# A nanobody against a Colwelliaceae DUF1311 protein

The starting design was a 119-residue nanobody seated against the helices of a DUF1311 domain-containing protein from Colwelliaceae.

Target sequence: MYKKALMTVPFLVMFIISSQAEARNKLADCEDLKNDESLLSRCLDGVIDTLDSELQTWINHHTFNLEEKALVNGRYSALKMFKRSQSNFISFRENDCRWRYLAISPDKGAGIAFKQCFVELTKARIIQLSTKTEAQ

Starting nanobody: EVQLVESGGGLVQPGGSLRLSCAASGFVFSNSMMSWVRQAPGKGLEWVSYISATGDTTNYADSVKGRFTISRDNSKNTLYLQMNSLRAEDTASYYCARSWFEDFDFDVWGQGTLVTVSS

Structure prediction before any mutation:
């Protein structure tokens, strides 16, 4: 609805502009907002930002370790494939969640379903990256 | 804090070219989908172009297809818009925006940079 909104100059480009809304959110914090889609959507934006920061921490962790191993043994293939794996995950998340959005749109809740999909896929990826492999 | 800062606007003659830049900070830029949106003087907002987080998927408004190219450099947290074959109707303030969908639902905007195309 609002994405094609009438674009009056006043910057209320609408409900997007509240950067103070949620600096740090857990998904559980959004449960009290499920009766207000606009507030829930902004809450989920904050949850996604928090999860993306955590994901980046794990990406950096694995990148650093693989770079160190590559410097020792002269083999860069694991680092290269890890980077490709992460690029593929980001693309997969976008496509998988957009497909779910399009299947619901224009019905109510499509945008919320998209953002919840982002949350769930990102949480799962963090678990995958944070799980220790067997001793090596 | 999430911030987007546009630059590169200016005065250019019809048929000329400009390259806009958008510097991003305060969020994981490489994981975020981005758009360019413009507002001509006295007019409403018009979505211009979209790019996926990895840069593999782009889309354009019909009015700019073949003339404008969106790109990004995730190592520099920077979004770009290359504008070629500029026309008077391209005169507008250009904004970069973090977007959840291709042509709508933008949650963070920059301050804009003015592009004027006139003889």
């Amino acid at each position: 609805m609002y994405k094609k909104a009438l674009m009056t100059v006043p910057f209320l480009v609408m409900f997007i502009i509240s950067s103070q809304a949620e600096a740090r959110n857990k998904l559980a914090d959004c449960e009290d907002l499920k009766n207000d889609e606009s507030l829930l959507s902004r809450c989920l934006d904050g949850v996604i930002d928090t999860l993306d920061s955590e994901l980046q921490t794990w990406i950096n962790h694995h990148t650093f370790n693989l770079e160190e191993k590559a410097l020792v043994n002269g083999r860069y293939s694991a680092l290269k494939m890890f980077k490709r794996s992460q690029s593929n995950f980001i693309s997969f998340r976008e496509n998988d969640c957009r497909w779910r959005y399009l299947a619901i749109s224009p019905d109510k809740g499509a945008g919320i379903a998209f953002k919840q999909c982002f949350v769930e896929l990102t949480k799962a990826r963090i678990i995958q990256l944070s799980t220790k492999t067997e001793a090596q | 804090e999430v911030q987007l800062v546009e630059s590169g606007g200016g005065l250019v003659q019809p048929g000329g070219s400009l390259r806009l830049s958008c510097a991003a900070s305060g969020f994981v830029f490489s994981n975020s989908m981005m758009s360019w949106v413009r507002q001509a003087p006295g007019k409403g907002l018009e979505w211009v172009s979209y790019i996926s987080a990895t840069g593999d998927t782009t889309n354009y408004a019909d009015s700019v297809k073949g003339r404008f190219t969106i790109s990004r450099d995730n190592s520099k947290n920077t979004l770009y818009l290359q504008m070629n074959s500029l026309r008077a109707e391209d005169t507008a303030s250009y904004y970069c925006a973090r977007s959840w969908f291709e042509d709508f639902d933008f949650d963070v905007w920059g301050q804009g940079t003015l592009v004027t195309v006139s003889s």

All structures and binding effects here were computed, and only experiments could confirm them. Numbering runs sequentially along each chain and follows no antibody scheme.

In the binder's CDR3, Trp100 lay against target Asp45, Ile48, Phe114, Lys115 and Phe118, while binder Arg98 formed a salt bridge with target Asp49. From CDR1, Val28 met target Asp52 and Gln56, Asn31 made a backbone hydrogen bond with target Arg93, and Met33 rested on target Glu94, Phe114 and Phe118. CDR2 reached target Ile90, Ser91 and Glu94. Each trial made one or more swaps in the best design so far, called the incumbent.

## Trial 1

The binder received tyrosine in place of Phe101, threonine in place of Phe104 and leucine in place of Asp107. This variant was predicted to bind better and became the incumbent.

The pose shifted, and binder residue 101 left target Tyr101, Gly111 and Phe114 for target Arg98. Thr104 gave up the old ring's contact with target Tyr101. Leu107 settled against target Asp45, where two negative charges had been close, and binder Asp105 gained a salt bridge with target Arg42. Relief of repulsion may have helped, but no swap was tested alone.

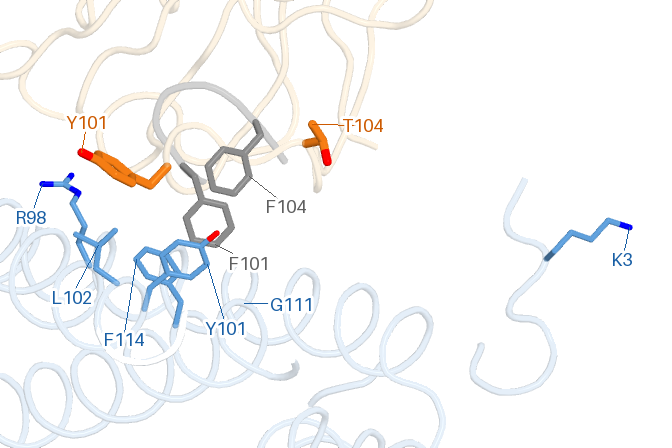
Tyrosine in place of Phe101 and threonine in place of Phe104 near target Arg98, Tyr101 and Phe114, with old side chains gray, new ones orange and target residues blue. Throughout, dashed lines are the polar contacts of just the one model drawn; the description keeps to bonds found in a majority of the models.

## Trial 2

Histidine in place of binder Trp100 reduced predicted affinity, and the incumbent stood. Tryptophan had touched target Ile48, Phe114, Lys115 and Phe118, whereas histidine reached only Phe114 and Lys115. The smaller, more polar ring probably could not cover this largely hydrophobic patch.

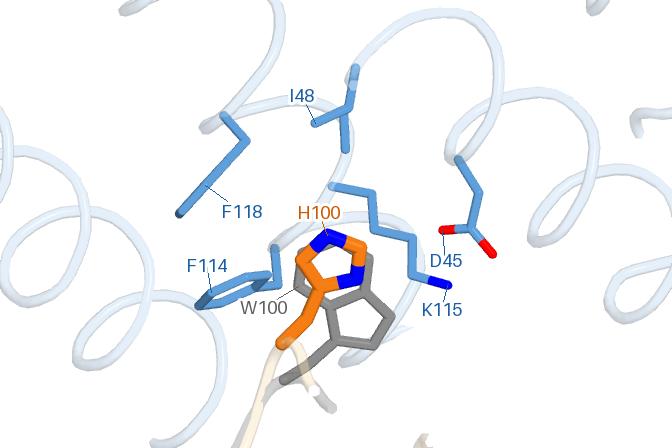
Histidine in place of Trp100, beside target Ile48, Phe114, Lys115 and Phe118.

## Trial 3

The variant with tyrosine in place of binder Trp100 sank below the incumbent in computed affinity. Like histidine, tyrosine kept target Phe114 and Lys115 but lost Ile48 and Phe118. The binder also moved, and its Asp105 lost the salt bridge with target Arg42. Aromatic character alone seemed insufficient without the breadth of tryptophan's fused rings.

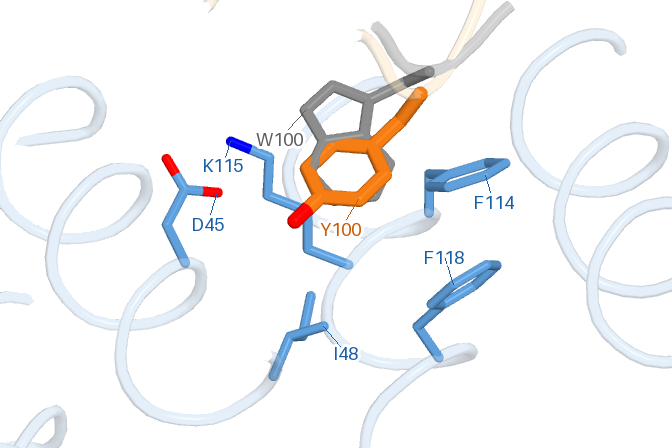
Tyrosine in place of Trp100 near target Ile48, Phe114 and Phe118, with the old binder laid onto the new pose.

## Trial 4

With proline in place of Ala53 in CDR2, predicted binding fell sharply, and the swap was discarded. Alanine had made a backbone hydrogen bond with target Glu94, and the variant could not be placed reliably on the target. Proline lacks an amide hydrogen and restricts the backbone, so it may have removed that bond or distorted the loop.

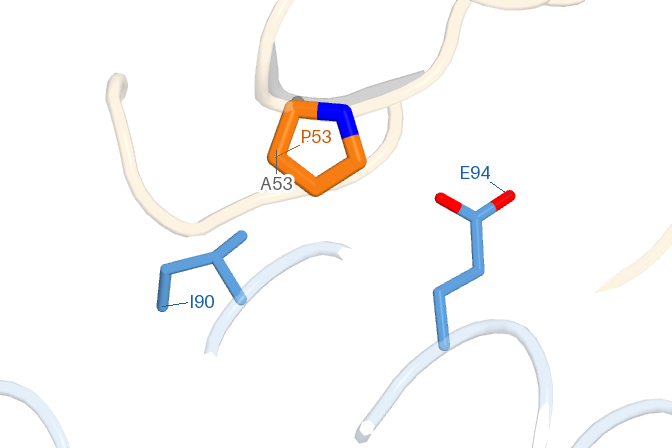
Proline in place of Ala53, beside target Ile90 and Glu94.

## Trial 5

The variant with leucine in place of Phe106 in CDR3 was predicted to bind worse and was dropped. Neither side chain touched the target consistently, so the contacts did not explain the loss. The ring may have supported the loop from within the binder.

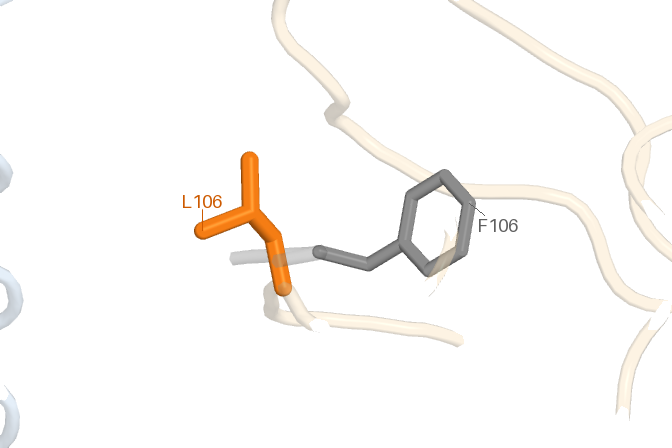
Leucine in place of Phe106, with no target residue near enough to draw.

## Trial 6

Aspartate in place of Tyr50 in CDR2 greatly reduced modelled affinity, so tyrosine stayed. Its hydrogen bond with target Arg98 vanished in the variant, and binder Thr54 lost contact with target Ile90. Although aspartate can pair with arginine, it found no lasting partner here. It was probably too short, and its charge may have been unwelcome near target Glu94.

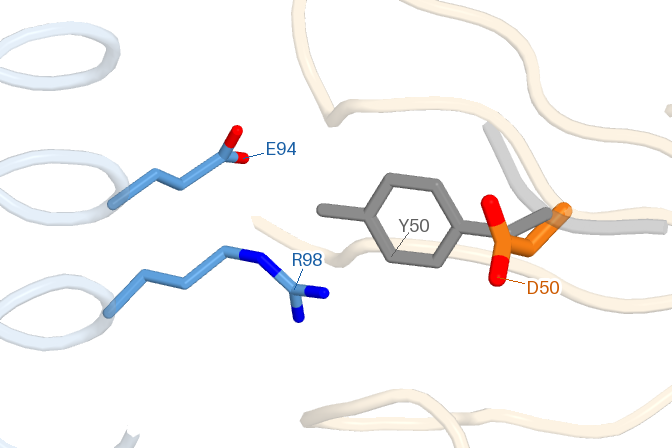
Aspartate in place of Tyr50, with target Glu94 and Arg98.

## Trial 7

This trial gave the binder arginine in place of Ala53, glutamine in place of Trp100 and tryptophan in place of Phe106. Expected affinity sank far below the incumbent's.

No dependable bound arrangement emerged. Glutamine plausibly covered target Ile48 and Phe118 poorly, as the earlier replacements for tryptophan had, while arginine may have crowded the backbone bond with target Glu94. The three effects could not be separated.

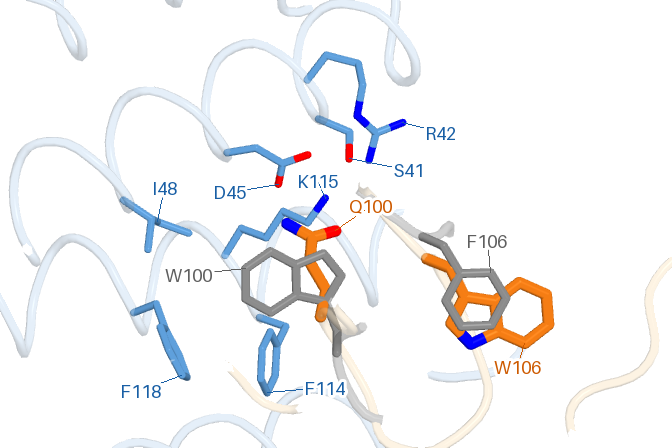
Glutamine in place of Trp100 and tryptophan in place of Phe106, laid onto the earlier pose near target Arg42, Ile48 and Phe114.

## Trial 8

With asparagine in place of Val28 in CDR1, computed binding fell, and valine was retained. Asparagine exchanged valine's contact with target Asp52 for a hydrogen bond with target Gln56. Meanwhile, binder Asn31 lost its backbone bond with target Arg93, and binder Thr54 parted from target Ile90. The new bond apparently did not repay those losses.

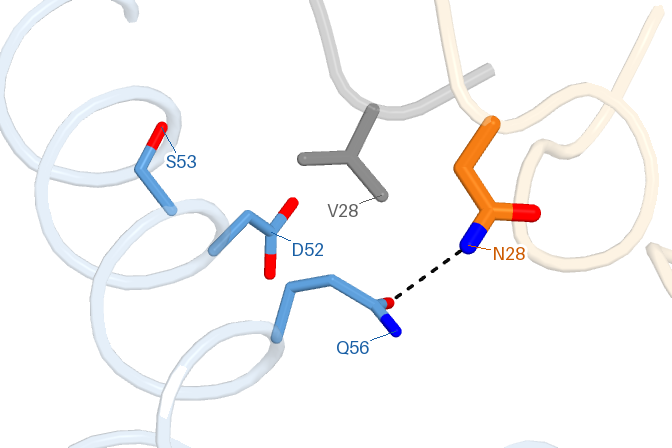
Asparagine in place of Val28, beside target Asp52, Ser53 and Gln56.

## Trial 9

The binder took threonine in place of Ser52, glutamate in place of Tyr101 and phenylalanine in place of Leu107. The variant was predicted to bind far worse and was dropped.

In the incumbent, these positions had respectively grazed target Glu94, leaned on target Arg98 and met target Asp45. The variant's placement was too uncertain to show new contacts. Added bulk or the loss of the tyrosine ring could have been responsible.

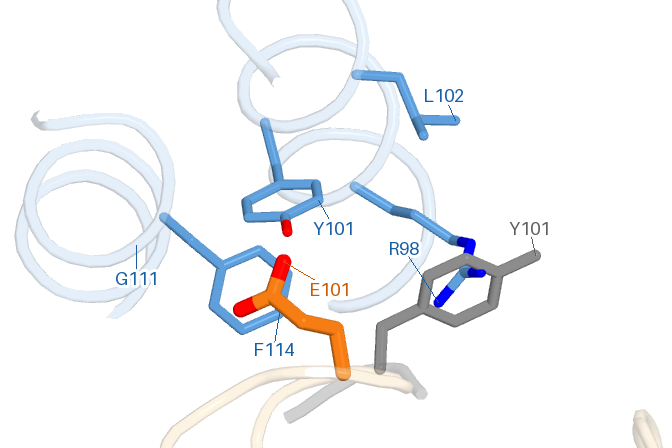
Glutamate in place of binder Tyr101, near target Arg98, Tyr101 and Phe114.

## Trial 10

Arginine in place of binder Asn31, glutamate in place of Tyr50 and leucine in place of Asp103 together cut predicted affinity severely. None was kept.

Asn31 had touched target Asp52 and Ile90 and bonded with Arg93, while Asp103 had only brushed target Tyr101. No trustworthy pose remained for comparison. Losing Tyr50's bond with target Arg98 to an acidic swap echoed trial 6, though the bulky arginine could also have contributed.

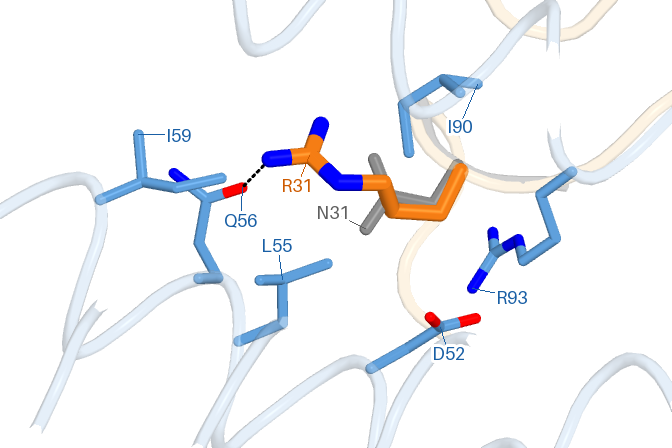
Arginine in place of Asn31, among target Asp52, Gln56, Ile90 and Arg93.

## Trial 11

The variant with aspartate in place of Glu102 in CDR3 rose above the incumbent in predicted affinity and replaced it.

Glutamate had found no regular partner, but aspartate lay against target Tyr101 and hydrogen-bonded to it. The pose adjusted, and binder Trp100 and Tyr101 both gained backbone hydrogen bonds with target Arg98. Since the charge was unchanged, the benefit probably came from geometry: a side chain shorter by one carbon may have let the loop seat more closely.

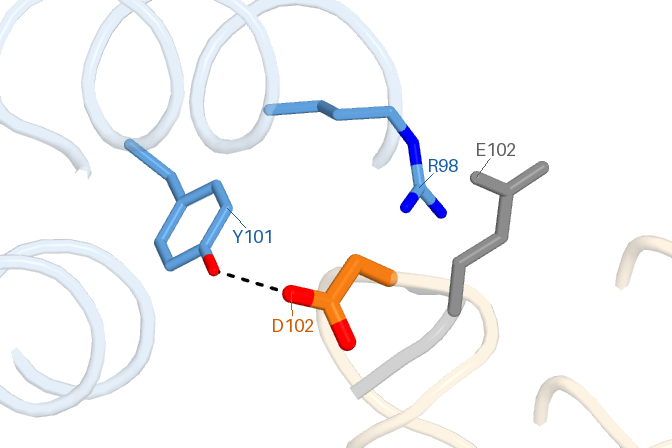
Aspartate in place of Glu102, beside target Arg98 and Tyr101.

## Trial 12

With tyrosine in place of Asp103 in CDR3, modelled binding stayed about level, and the incumbent remained. Neither residue engaged the target steadily, which may explain why such different chemistry was tolerated. A shift in pose brought binder Leu107 against target Asp45 without evident benefit.

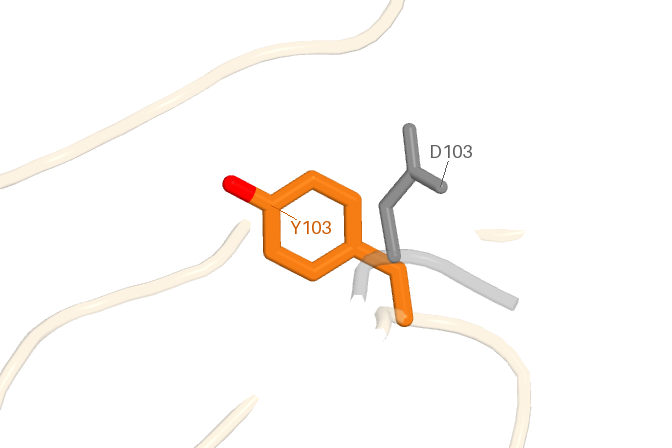
Tyrosine in place of Asp103, with no target residue close enough to show.

## Trial 13

The variant with threonine in place of Ser99 in CDR3 was computed to bind worse and was set aside. Neither residue held a target contact, but the pose changed and binder Asp102 no longer nestled against target Tyr101. Threonine's extra methyl group may have altered the loop's shape and disturbed that contact indirectly.

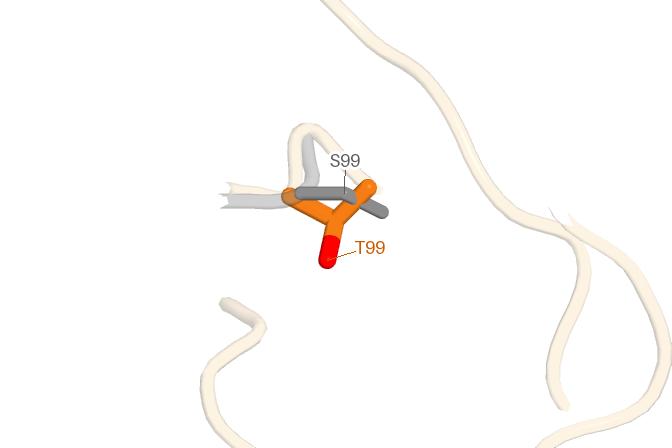
Threonine in place of Ser99, with the old binder laid onto the new pose and no target residue in range.

## Trial 14

Serine in place of binder Asn31, histidine in place of Met33 and glutamate in place of Tyr50 greatly reduced expected affinity, and all were discarded.

The complex could not be modelled with confidence. Asn31 had engaged target Ile90 and Arg93, Met33 had covered target Glu94, Phe114 and Phe118, and Tyr50 had bonded with target Arg98. Histidine may have suited the phenylalanines less than flexible, nonpolar methionine, but the acid at position 50 was also a suspect.

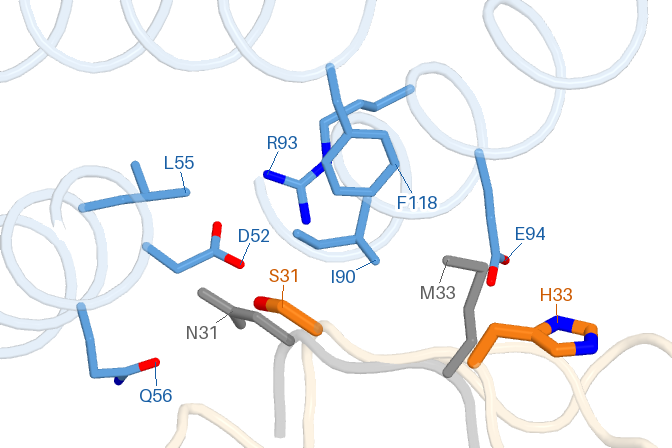
Serine in place of Asn31 and histidine in place of Met33, near target Ile90, Arg93, Glu94 and Phe118.

## Trial 15

The binder received asparagine in place of Val28, asparagine in place of Met33 and valine in place of Thr54. Its predicted affinity sank far below the incumbent's.

Val28 had met target Asp52 and Gln56, and Thr54 target Ile90, but the variant had no convincing placement. Asn28 had already fared worse alone, and a short polar residue at binder position 33 may have added to the cost by uncovering target Phe114 and Phe118.

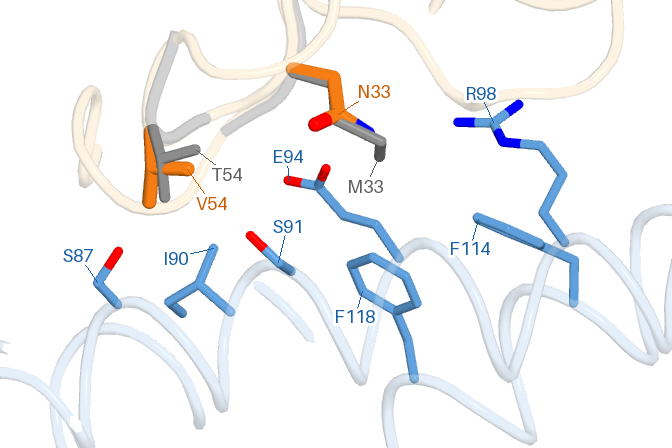
Asparagine in place of Met33 and valine in place of Thr54, laid onto the earlier pose near target Ile90, Glu94, Phe114 and Phe118.

## Trial 16

With threonine in place of binder Ser30, phenylalanine in place of Tyr50 and tyrosine in place of Thr54, computed binding fell, and the incumbent stood.

Binder residue 30 still only skimmed target Gln56, while Tyr54 reached target Ser87 as well as Ile90. Phe50, lacking a hydroxyl, lost the bond with target Arg98. The pose shifted, binder Trp100 lost its backbone bond with that same arginine, and binder Asp56 approached the like charge of target Glu94. These costs seemed to outweigh the added contact, though no single swap could be blamed.

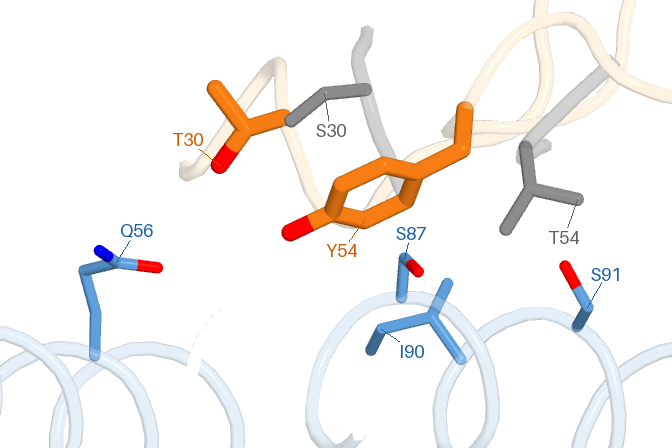
Tyrosine in place of Thr54 and threonine in place of Ser30, with target Gln56, Ser87 and Ile90.

## Trial 17

CDR3 took asparagine in place of Asp102, alanine in place of Asp105 and serine in place of Leu107. The variant was predicted to bind better and became the incumbent.

Although the pose moved, Asn102 preserved both the hydrogen bond and the close fit with target Tyr101, so that interaction apparently needed no charge. Binder position 105 had no persistent contact before or after, and Ser107 gave up a marginal one with target Asp45. The contacts did not explain the gain. Shedding two negative charges may have suited a site containing target Asp45 and Asp49.

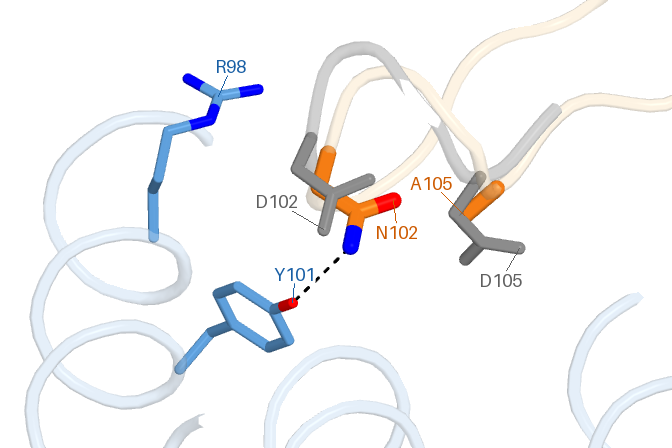
Asparagine in place of Asp102 and alanine in place of Asp105, with target Arg98 and Tyr101.

## Trial 18

Threonine in place of Asn31 in CDR1 was about neutral for predicted affinity and was not adopted. It kept the contact with target Ile90 and the backbone bond with target Arg93, and added a hydrogen bond with target Asp52. Binder Ser30 also bonded with target Gln56, but binder Asn102 lost its close fit against target Tyr101. The gains and the loss may have cancelled.

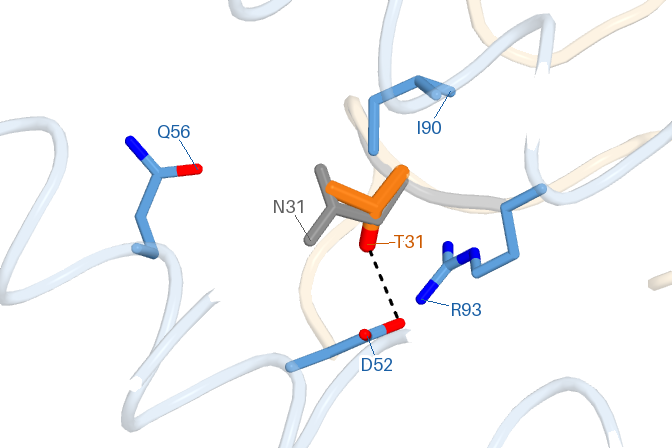
Threonine in place of Asn31 near target Asp52, Gln56, Ile90 and Arg93, with the old binder laid onto the new pose.

## The final design and what the target wants

The best design came from trial 17. It had a confidently modelled interface and was predicted to bind far better than the start, from which it differed only in CDR3, carrying Tyr101, Asn102, Thr104, Ala105 and Ser107.

Final sequence: EVQLVESGGGLVQPGGSLRLSCAASGFVFSNSMMSWVRQAPGKGLEWVSYISATGDTTNYADSVKGRFTISRDNSKNTLYLQMNSLRAEDTASYYCARSWYNDTAFSVWGQGTLVTVSS

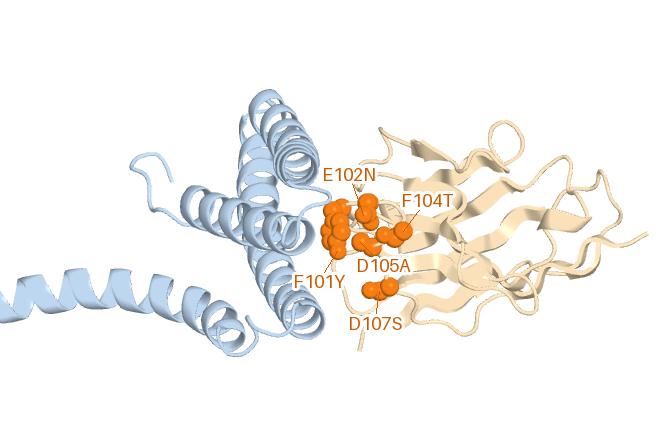
The final complex, with the target pale blue, the binder pale orange and side chains that differ from the start as orange spheres.

The predictions favored tryptophan at binder position 100, spanning target Ile48, Phe114 and Lys115, and tyrosine at 50, reaching target Arg98. They also favored a short hydrogen-bonding residue at 102, aspartate or asparagine, against target Tyr101. The binder's own aromatic Tyr101 finished beside target Tyr101, Gly111 and Phe114.

Around this core, the favored designs kept nonpolar Val28 and Met33, Thr54 against target Ile90, and binder Arg98 paired with target Asp49. Small Ala53 made a backbone bond with target Glu94, and either asparagine or threonine at 31 preserved another with target Arg93.

The predictions argued against smaller rings at binder position 100, proline at 53, an acid at 50 and asparagine at 28. A less acidic CDR3 accompanied two improvements, though only in combined swaps. They also favored leaving binder Ser99 and Phe106 alone, since even conservative swaps there weakened computed binding without any steady target contact at either position.